User: The target is an AraC effector-binding domain-containing protein, and the binder is a 65-residue minibinder.

Target sequence: MSTAKGASLKLTPQPEILTWPETHYVFLEKIGPFQNTAAQAWQELQQFVPGISEHNKITGFMSLYKVPPKIYRAGVSLAAAPQNLPEGLQYFKFDGGKYSRFVVTGPYSNLPEASGRVFQMVTEQKIQVRDDFNIENYVNDPKTTPEDQLITEILVPTV

Starting design: MMTERERLEARLRETERRKREYAEDYRRLARKASEKNLRRLYFAYKRAEAAFNHKIAQLRRELAQ

Predicted structure:
Amino acid sequence: MSTAKGASLKLTPQPEILTWPETHYVFLEKIGPFQNTAAQAWQELQQFVPGISEHNKITGFMSLYKVPPKIYRAGVSLAAAPQNLPEGLQYFKFDGGKYSRFVVTGPYSNLPEASGRVFQMVTEQKIQVRDDFNIENYVNDPKTTPEDQLITEILVPTV
Amino acid sequence: MMTERERLEARLRETERRKREYAEDYRRLARKASEKNLRRLYFAYKRAEAAFNHKIAQLRRELAQ
């Protein structure tokens, strides 16, 4: 296992353009500064995981968020529209669309820095942004993947 | 009337308390979890942990100024 001393950020310097597919998304939403809302949302979603999983096939984990108006959603994608959705969760059939994808490799603790760098690059590269949710998609399983090999996609909705 | 430093210290203590509480909640759920649910619970736990750690680090930097 390599050391992460001096933790240089492993972030792709150019986006890949892709179409995010229509997604059955089940989530908890918090409004406010992401330093507070991300932890709250994932903490609360944790309580619902067994209930969701009992009747639904979870296909992925992702955050959806908008900077203004400071909306943060912690959630899961499902193979189909949800069945027996536990009270307290919301469902949104997310349309997806055109995205610019940046890929981060490394611990989730690097994600705030990575996100900041991504939005800086979007500005520098004059990428035109749509008024839709950004996606933070967690590609591999942290239980079986060393932290320095975790893959997270940061997707910006683009024109 | 609390000073700004005292406000920051209180926020740091509260954030650390919530992080511990969250870790305890995870451990409780994990003891009862199936293998499938354990993986999904661990995911949520690690993502939340990263968010708490980032906030704690930010507050500590502010207190060091």

How does this design sit on the target?

Model: Every structure and binding outcome here comes from computation rather than measurement. The binder's second helix makes most of the contacts. Its Phe43 and Arg47 lie against an aromatic patch that includes target Trp42, Tyr108 and Tyr138, while its Arg39, Lys46 and Arg47 form salt bridges with target Asp141, Glu147 and Glu136, respectively. From the first helix, binder Tyr22 and Leu29 rest on a group of target glutamines: Gln43, Gln46 and Gln47.

User: Take the best design so far as the parent sequence each time. Say whether D25F, K36T and L41H together raise binding.

Model: They don't; they lower predicted binding. In the parent, binder Leu41 rests on target Gln46, while binder Asp25 and Lys36 only graze the target. The new design has no reliable pose, so its contacts are unknown, and no single change can be blamed.

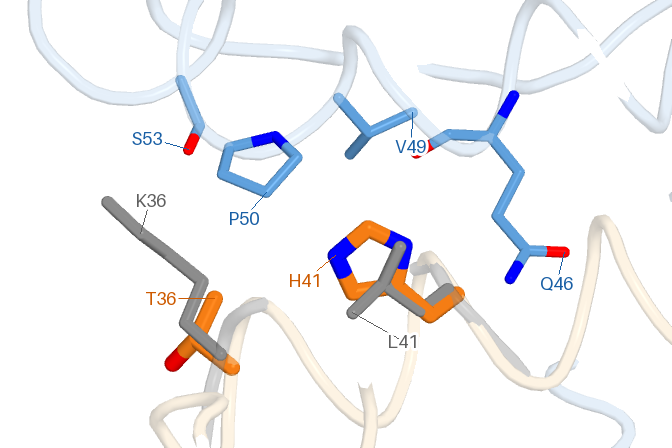
L41H and K36T near target Gln46, Val49, Pro50 and Ser53, with old side chains gray, new ones orange and target residues blue. Each close-up shows one of several predicted models, with close polar atoms joined by dashes; the text follows the consensus of the predictions, so the two can differ.

User: Is L41W tolerated without loss of affinity?

Model: No, predicted affinity is lost. Tryptophan is much larger than the leucine lying against target Gln46 and may not fit there, though the pose is too uncertain to show a clash.

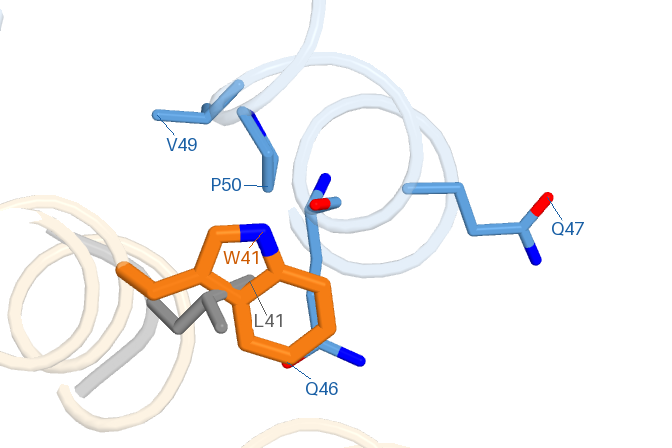
L41W beside target Gln46, Gln47, Val49 and Pro50.

User: Briefly, how does F43R fare compared with the parent sequence?

Model: It is predicted to fare worse. Binder Phe43 sits among target Trp42, Phe61, Tyr108, Tyr138 and Pro142. With arginine, no dependable pose emerges, plausibly because burying a charge in this largely nonpolar patch is costly.

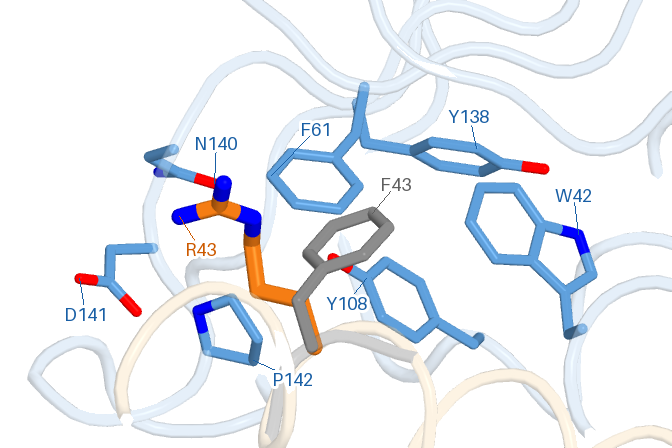
F43R laid onto the parent's pose, among target Trp42, Phe61, Tyr108, Tyr138 and Pro142.

User: If L38F is made, does binding suffer?

Model: No, it is expected to hold steady. Both leucine and phenylalanine lean on target Lys143. Binder Leu41 and Lys46 pick up contacts with target Pro50 and Pro142, respectively, but without a clear benefit, so the parent sequence stays.

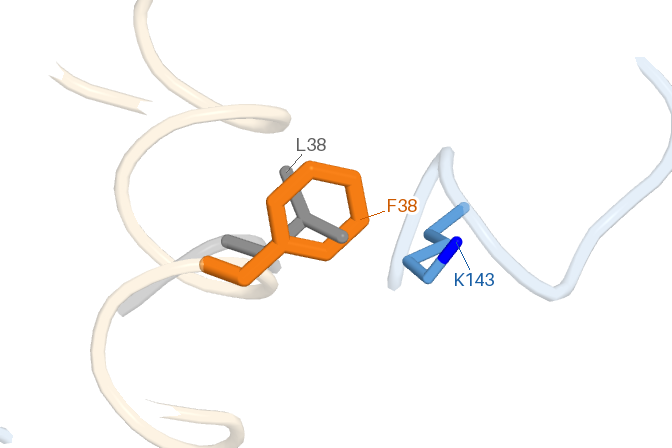
L38F beside target Lys143.

User: How does F43L change affinity for the target?

Model: It is predicted to raise it greatly. Leucine keeps the contacts with target Phe61, Tyr138 and Pro142 while giving up Trp42 and Tyr108, and binder Arg39 now also presses against target Asp141. A smaller hydrophobic side chain may let the helix seat more comfortably, so fit could matter more than reach. F43L is carried forward.

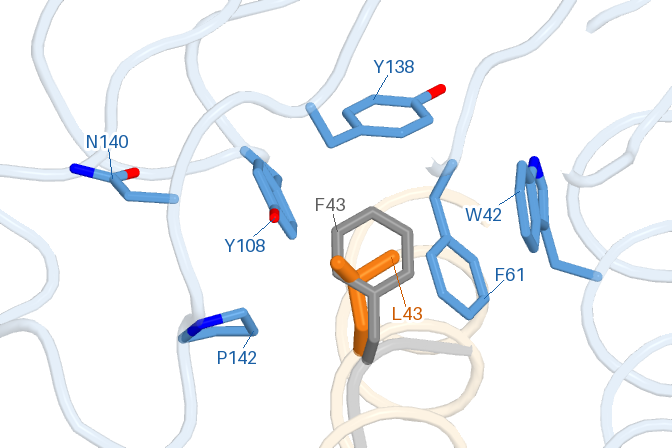
F43L among target Trp42, Phe61, Tyr108, Tyr138 and Pro142.

User: Say whether Y45L, R47Y and F52M together raise binding.

Model: They don't; predicted binding falls sharply. In the parent, binder Tyr45 skims target Gln46, binder Phe52 covers target Ala39, and binder Arg47 pairs with target Glu136 and hydrogen-bonds to target Tyr138. The new design cannot be placed reliably. Tyrosine cannot supply arginine's salt bridge, a plausible cause, but the other changes may contribute.

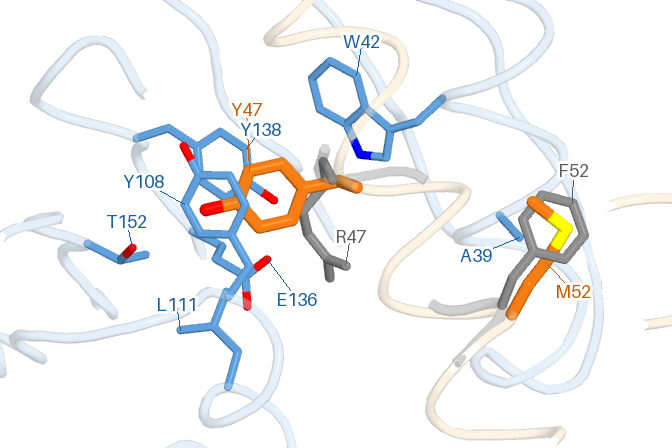
R47Y and F52M laid onto the parent's pose, near target Ala39, Trp42, Glu136 and Tyr138.

User: Is Y26L tolerated without loss of affinity?

Model: No, the computed loss is large. Binder Tyr26 only brushes target Gln46, and the leucine design has no trustworthy pose, so the contacts don't explain this. The ring might help hold the binder's helices together.

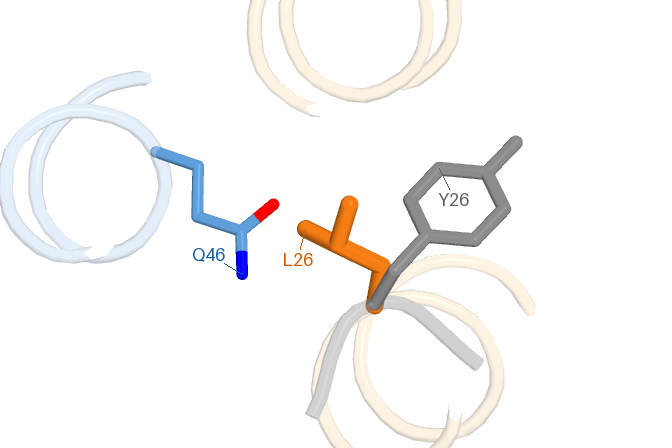
Y26L laid onto the parent's pose, beside target Gln46.

User: How does a design with R11E, D25S and L38K fare against the parent sequence?

Model: It fares far better in the predictions. Binder position 11, previously without a stable contact, now grazes target Asn36. Position 25 keeps a faint contact with target Gln46 but leaves Gln43, and position 38 loses its light touch on target Lys143. Binder Arg40 also loses a hydrogen bond to target Ser53. None of this explains the gain or singles out one change. All three are carried forward.

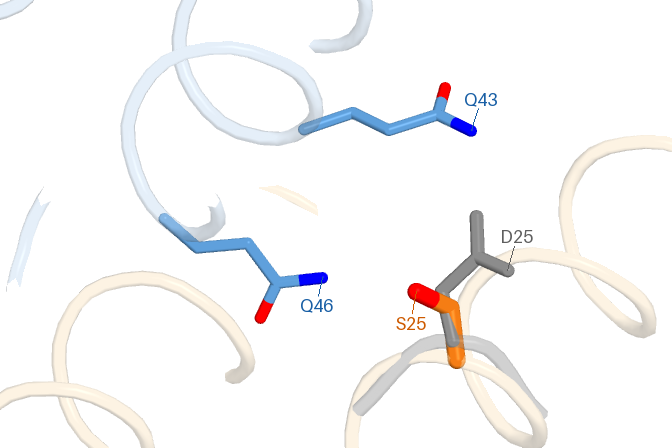
D25S beside target Gln43 and Gln46.

User: Does binding suffer if Q58E is made?

Model: No, modelled binding holds steady. Glutamine and glutamate alike only just reach target Gln35, so the added charge probably matters little at this edge. The change is not kept.

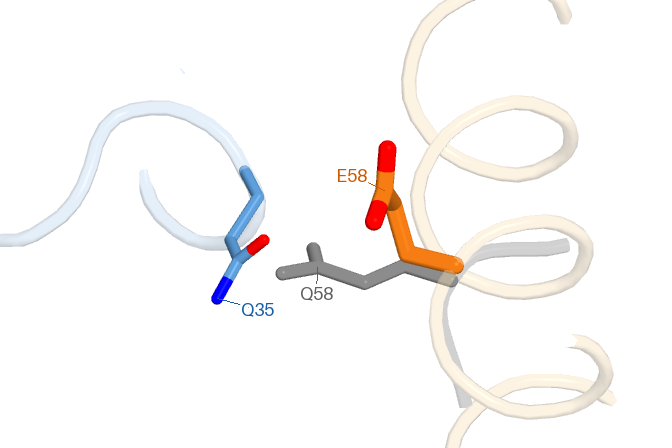
Q58E beside target Gln35.

User: What does L41K do to affinity?

Model: It lowers predicted affinity steeply. Lysine keeps leucine's contacts with target Gln46 and Val49 and adds hydrogen bonds to that glutamine's side chain and backbone, while binder Leu29 loses its contact with the same glutamine. The new bonds may not repay the cost of putting a charge where a hydrophobic side chain fits.

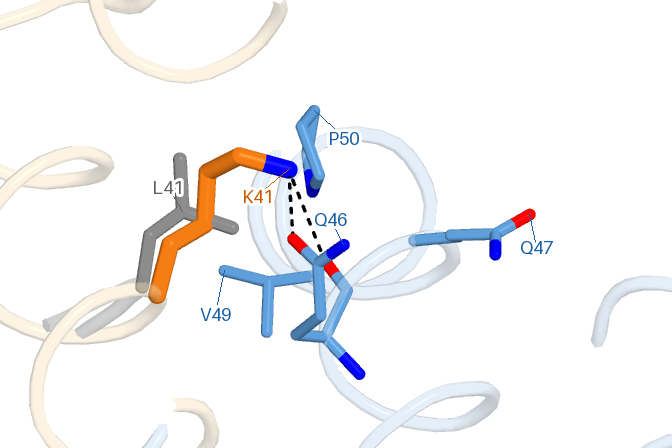
L41K beside target Gln46, Gln47, Val49 and Pro50.

User: Say whether A51Y raises binding.

Model: It doesn't; it lowers computed binding. Binder Ala51 tucks against target Ala38 and Ala39. With tyrosine, the binder adopts a different pose, in which the ring meets target Ser109, Asn110, Pro112 and Glu113, with a hydrogen bond to Asn110. The original seat probably lacks room for a ring.

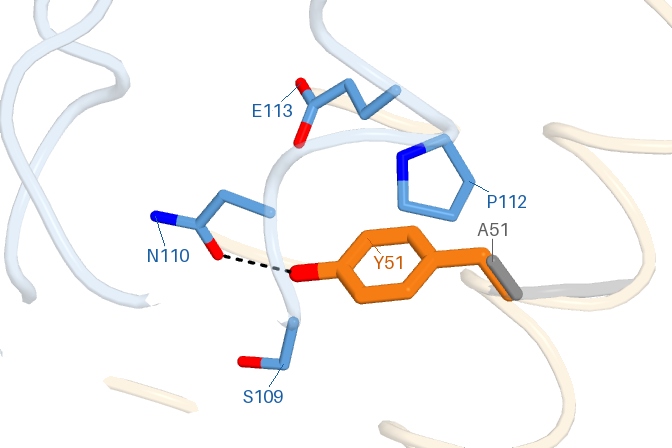
A51Y with the old binder laid onto the new pose, near target Ser109, Asn110, Pro112 and Glu113.

User: Is R47Q tolerated without loss of affinity?

Model: No, much of the predicted affinity is lost. Glutamine still lies against target Trp42, Tyr108 and Tyr138 and keeps the hydrogen bond to Tyr138. It loses the salt bridge to target Glu136 and the contact with target Leu111, which suggests that arginine's charge and length both matter.

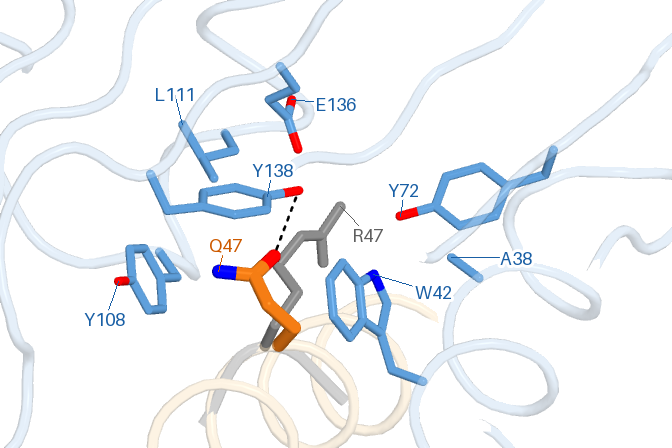
R47Q among target Trp42, Tyr108, Leu111, Glu136 and Tyr138.

User: How does A51E compare with the parent sequence?

Model: It is predicted to fare worse. The pose shifts, and glutamate meets target Pro112 instead of Ala38 and Ala39. Binder Tyr22, Leu41 and Ala44 lose contacts with target Gln46, Val49 and Trp42, respectively. As with tyrosine, the likely problem is too much side chain for a tight space.

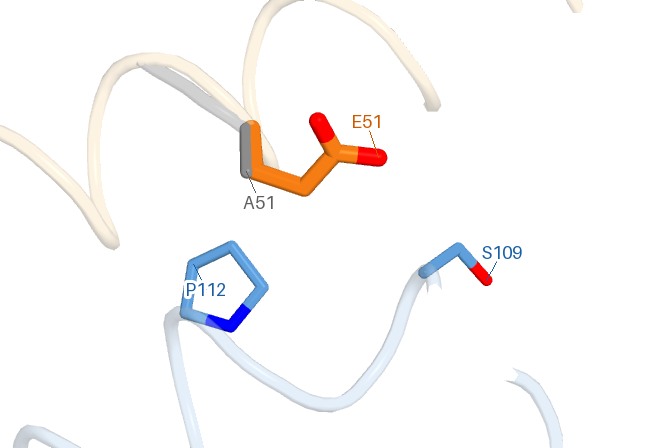
A51E with the old binder laid onto the new pose, near target Ser109 and Pro112.

User: If Y22E, K46N and K55A are made together, does binding suffer?

Model: Yes, modelled binding suffers badly. The pose shifts, and each position loses a polar interaction: 22 its hydrogen bond to target Gln46, 46 its salt bridge to target Glu147, and 55 its hydrogen bond to target Asn36. Contacts with target Gln43, Tyr108 and Gln35 survive. Any of the losses could matter, and their effects cannot be separated.

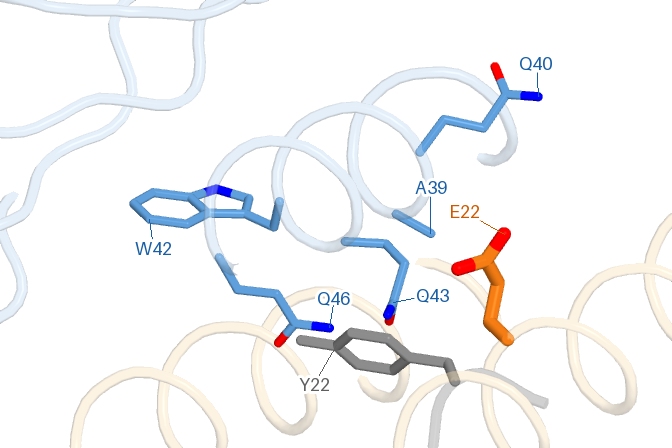
Y22E near target Ala39, Gln40, Trp42, Gln43 and Gln46.

User: How does L43F change affinity?

Model: It is expected to lower it. Restoring phenylalanine regains contacts with target Trp42 and Tyr108, but binder Arg39, Ala44 and Arg47 lose their packing against target Asp141, Trp42 and Leu111, respectively. This supports the idea that the larger ring keeps its neighbors from settling in. Binder Leu43 stays.

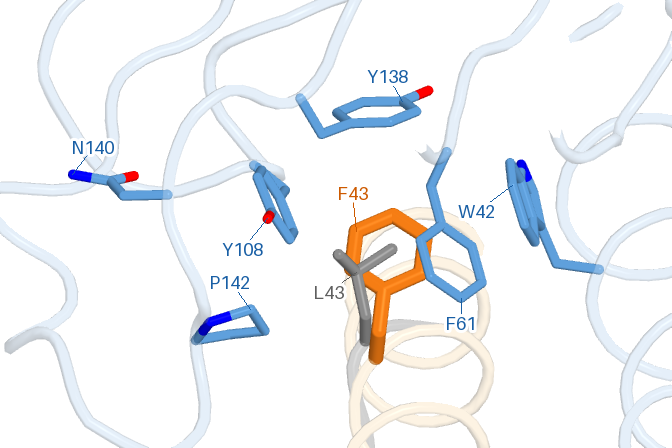
L43F among target Trp42, Phe61, Tyr108, Tyr138 and Pro142.

User: Say whether A50T raises binding.

Model: It doesn't; predicted binding is flat. Threonine rests on target Tyr108 as alanine does, while binder Arg47 loses contact with target Tyr108 and Leu111. The extra bulk seems tolerable but offers no advantage, so alanine stays.

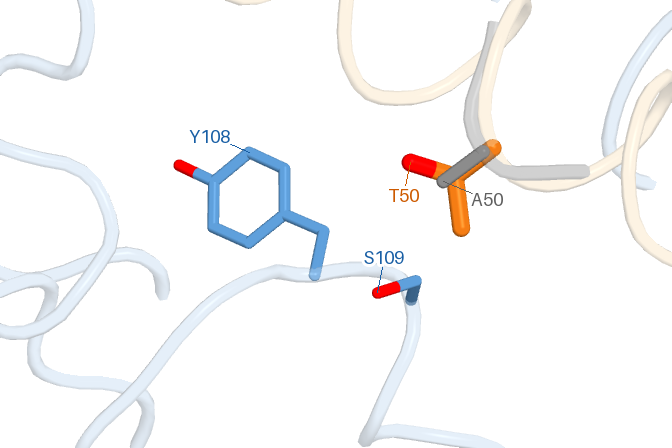
A50T beside target Tyr108 and Ser109.

User: Is Y22N tolerated without loss of affinity?

Model: Yes, and predicted affinity even improves. Asparagine no longer packs against target Gln46, but keeps the hydrogen bond to it and the contact with target Gln43. Binder Tyr26 gains a backbone hydrogen bond to target Gln46, and binder Ala48 and Phe52 now reach target Gln43, although binder Ala44 loses touch with target Gln46. The shorter side chain may let both helices settle around these glutamines. Y22N is carried forward.

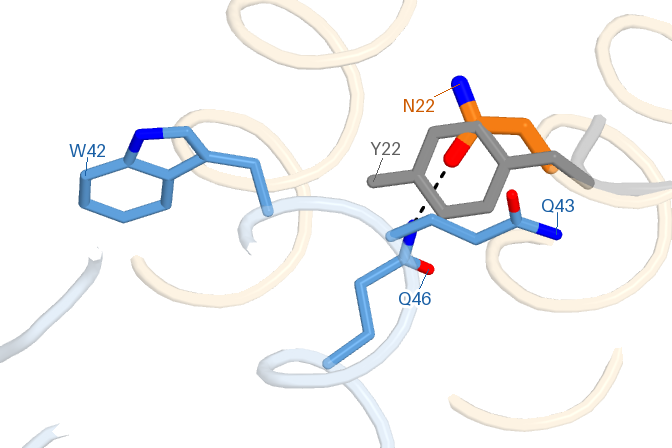
Y22N beside target Trp42, Gln43 and Gln46.

User: How does a design with S25D, N37D and H54N fare against the parent sequence?

Model: About equally, by prediction. Binder Asp25 gains hydrogen bonds to target Gln43 and Gln47, and binder Asp37 keeps the one to target Ser53. Binder Asn54 stays against target Pro112 and adds a bond to the backbone of target Ser109. Such bonds may merely replace ones made with water, or the changes may offset each other. None is kept.

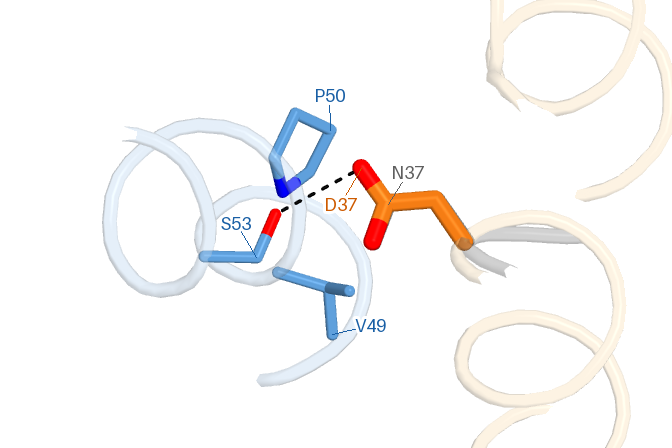
N37D beside target Val49, Pro50 and Ser53.

User: Which design comes out best overall?

Model: The one carrying R11E, Y22N, D25S, L38K and F43L. It is predicted to bind far better than the starting design, and its interface is modelled with confidence.

Its sequence is: MMTERERLEAELRETERRKRENAESYRRLARKASEKNKRRLYLAYKRAEAAFNHKIAQLRRELAQ

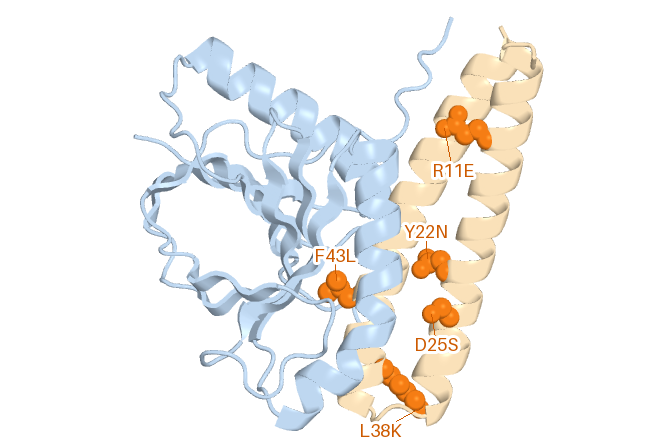
The whole final complex, with the target pale blue, the binder pale orange and side chains that differ from the start as orange spheres.

User: What does this target want from a binder?

Model: The predictions favor a helix seated closely along the target's aromatic patch. On the binder, that means arginine at 47 to reach target Glu136, leucine at 43 against target Phe61, Tyr138 and Pro142, leucine at 41 against target Gln46 and Val49, and a small alanine at 51 opposite target Ala38 and Ala39. On the first helix, they favor asparagine at 22 and tyrosine at 26, beside target Gln46.

Binder Glu11, Ser25 and Lys38 are supported only as a set. Binder Arg39, Lys46 and Lys55 supply polar contacts with target Asp141, Glu147 and Asn36, though none is tested alone.

The predictions argue against extra bulk or charge at binder positions 41, 43 and 51, and against giving up Arg47 or Tyr26. Added contacts and hydrogen bonds do not by themselves improve predicted binding; at 22 and 43, a smaller side chain of suitable chemistry does better.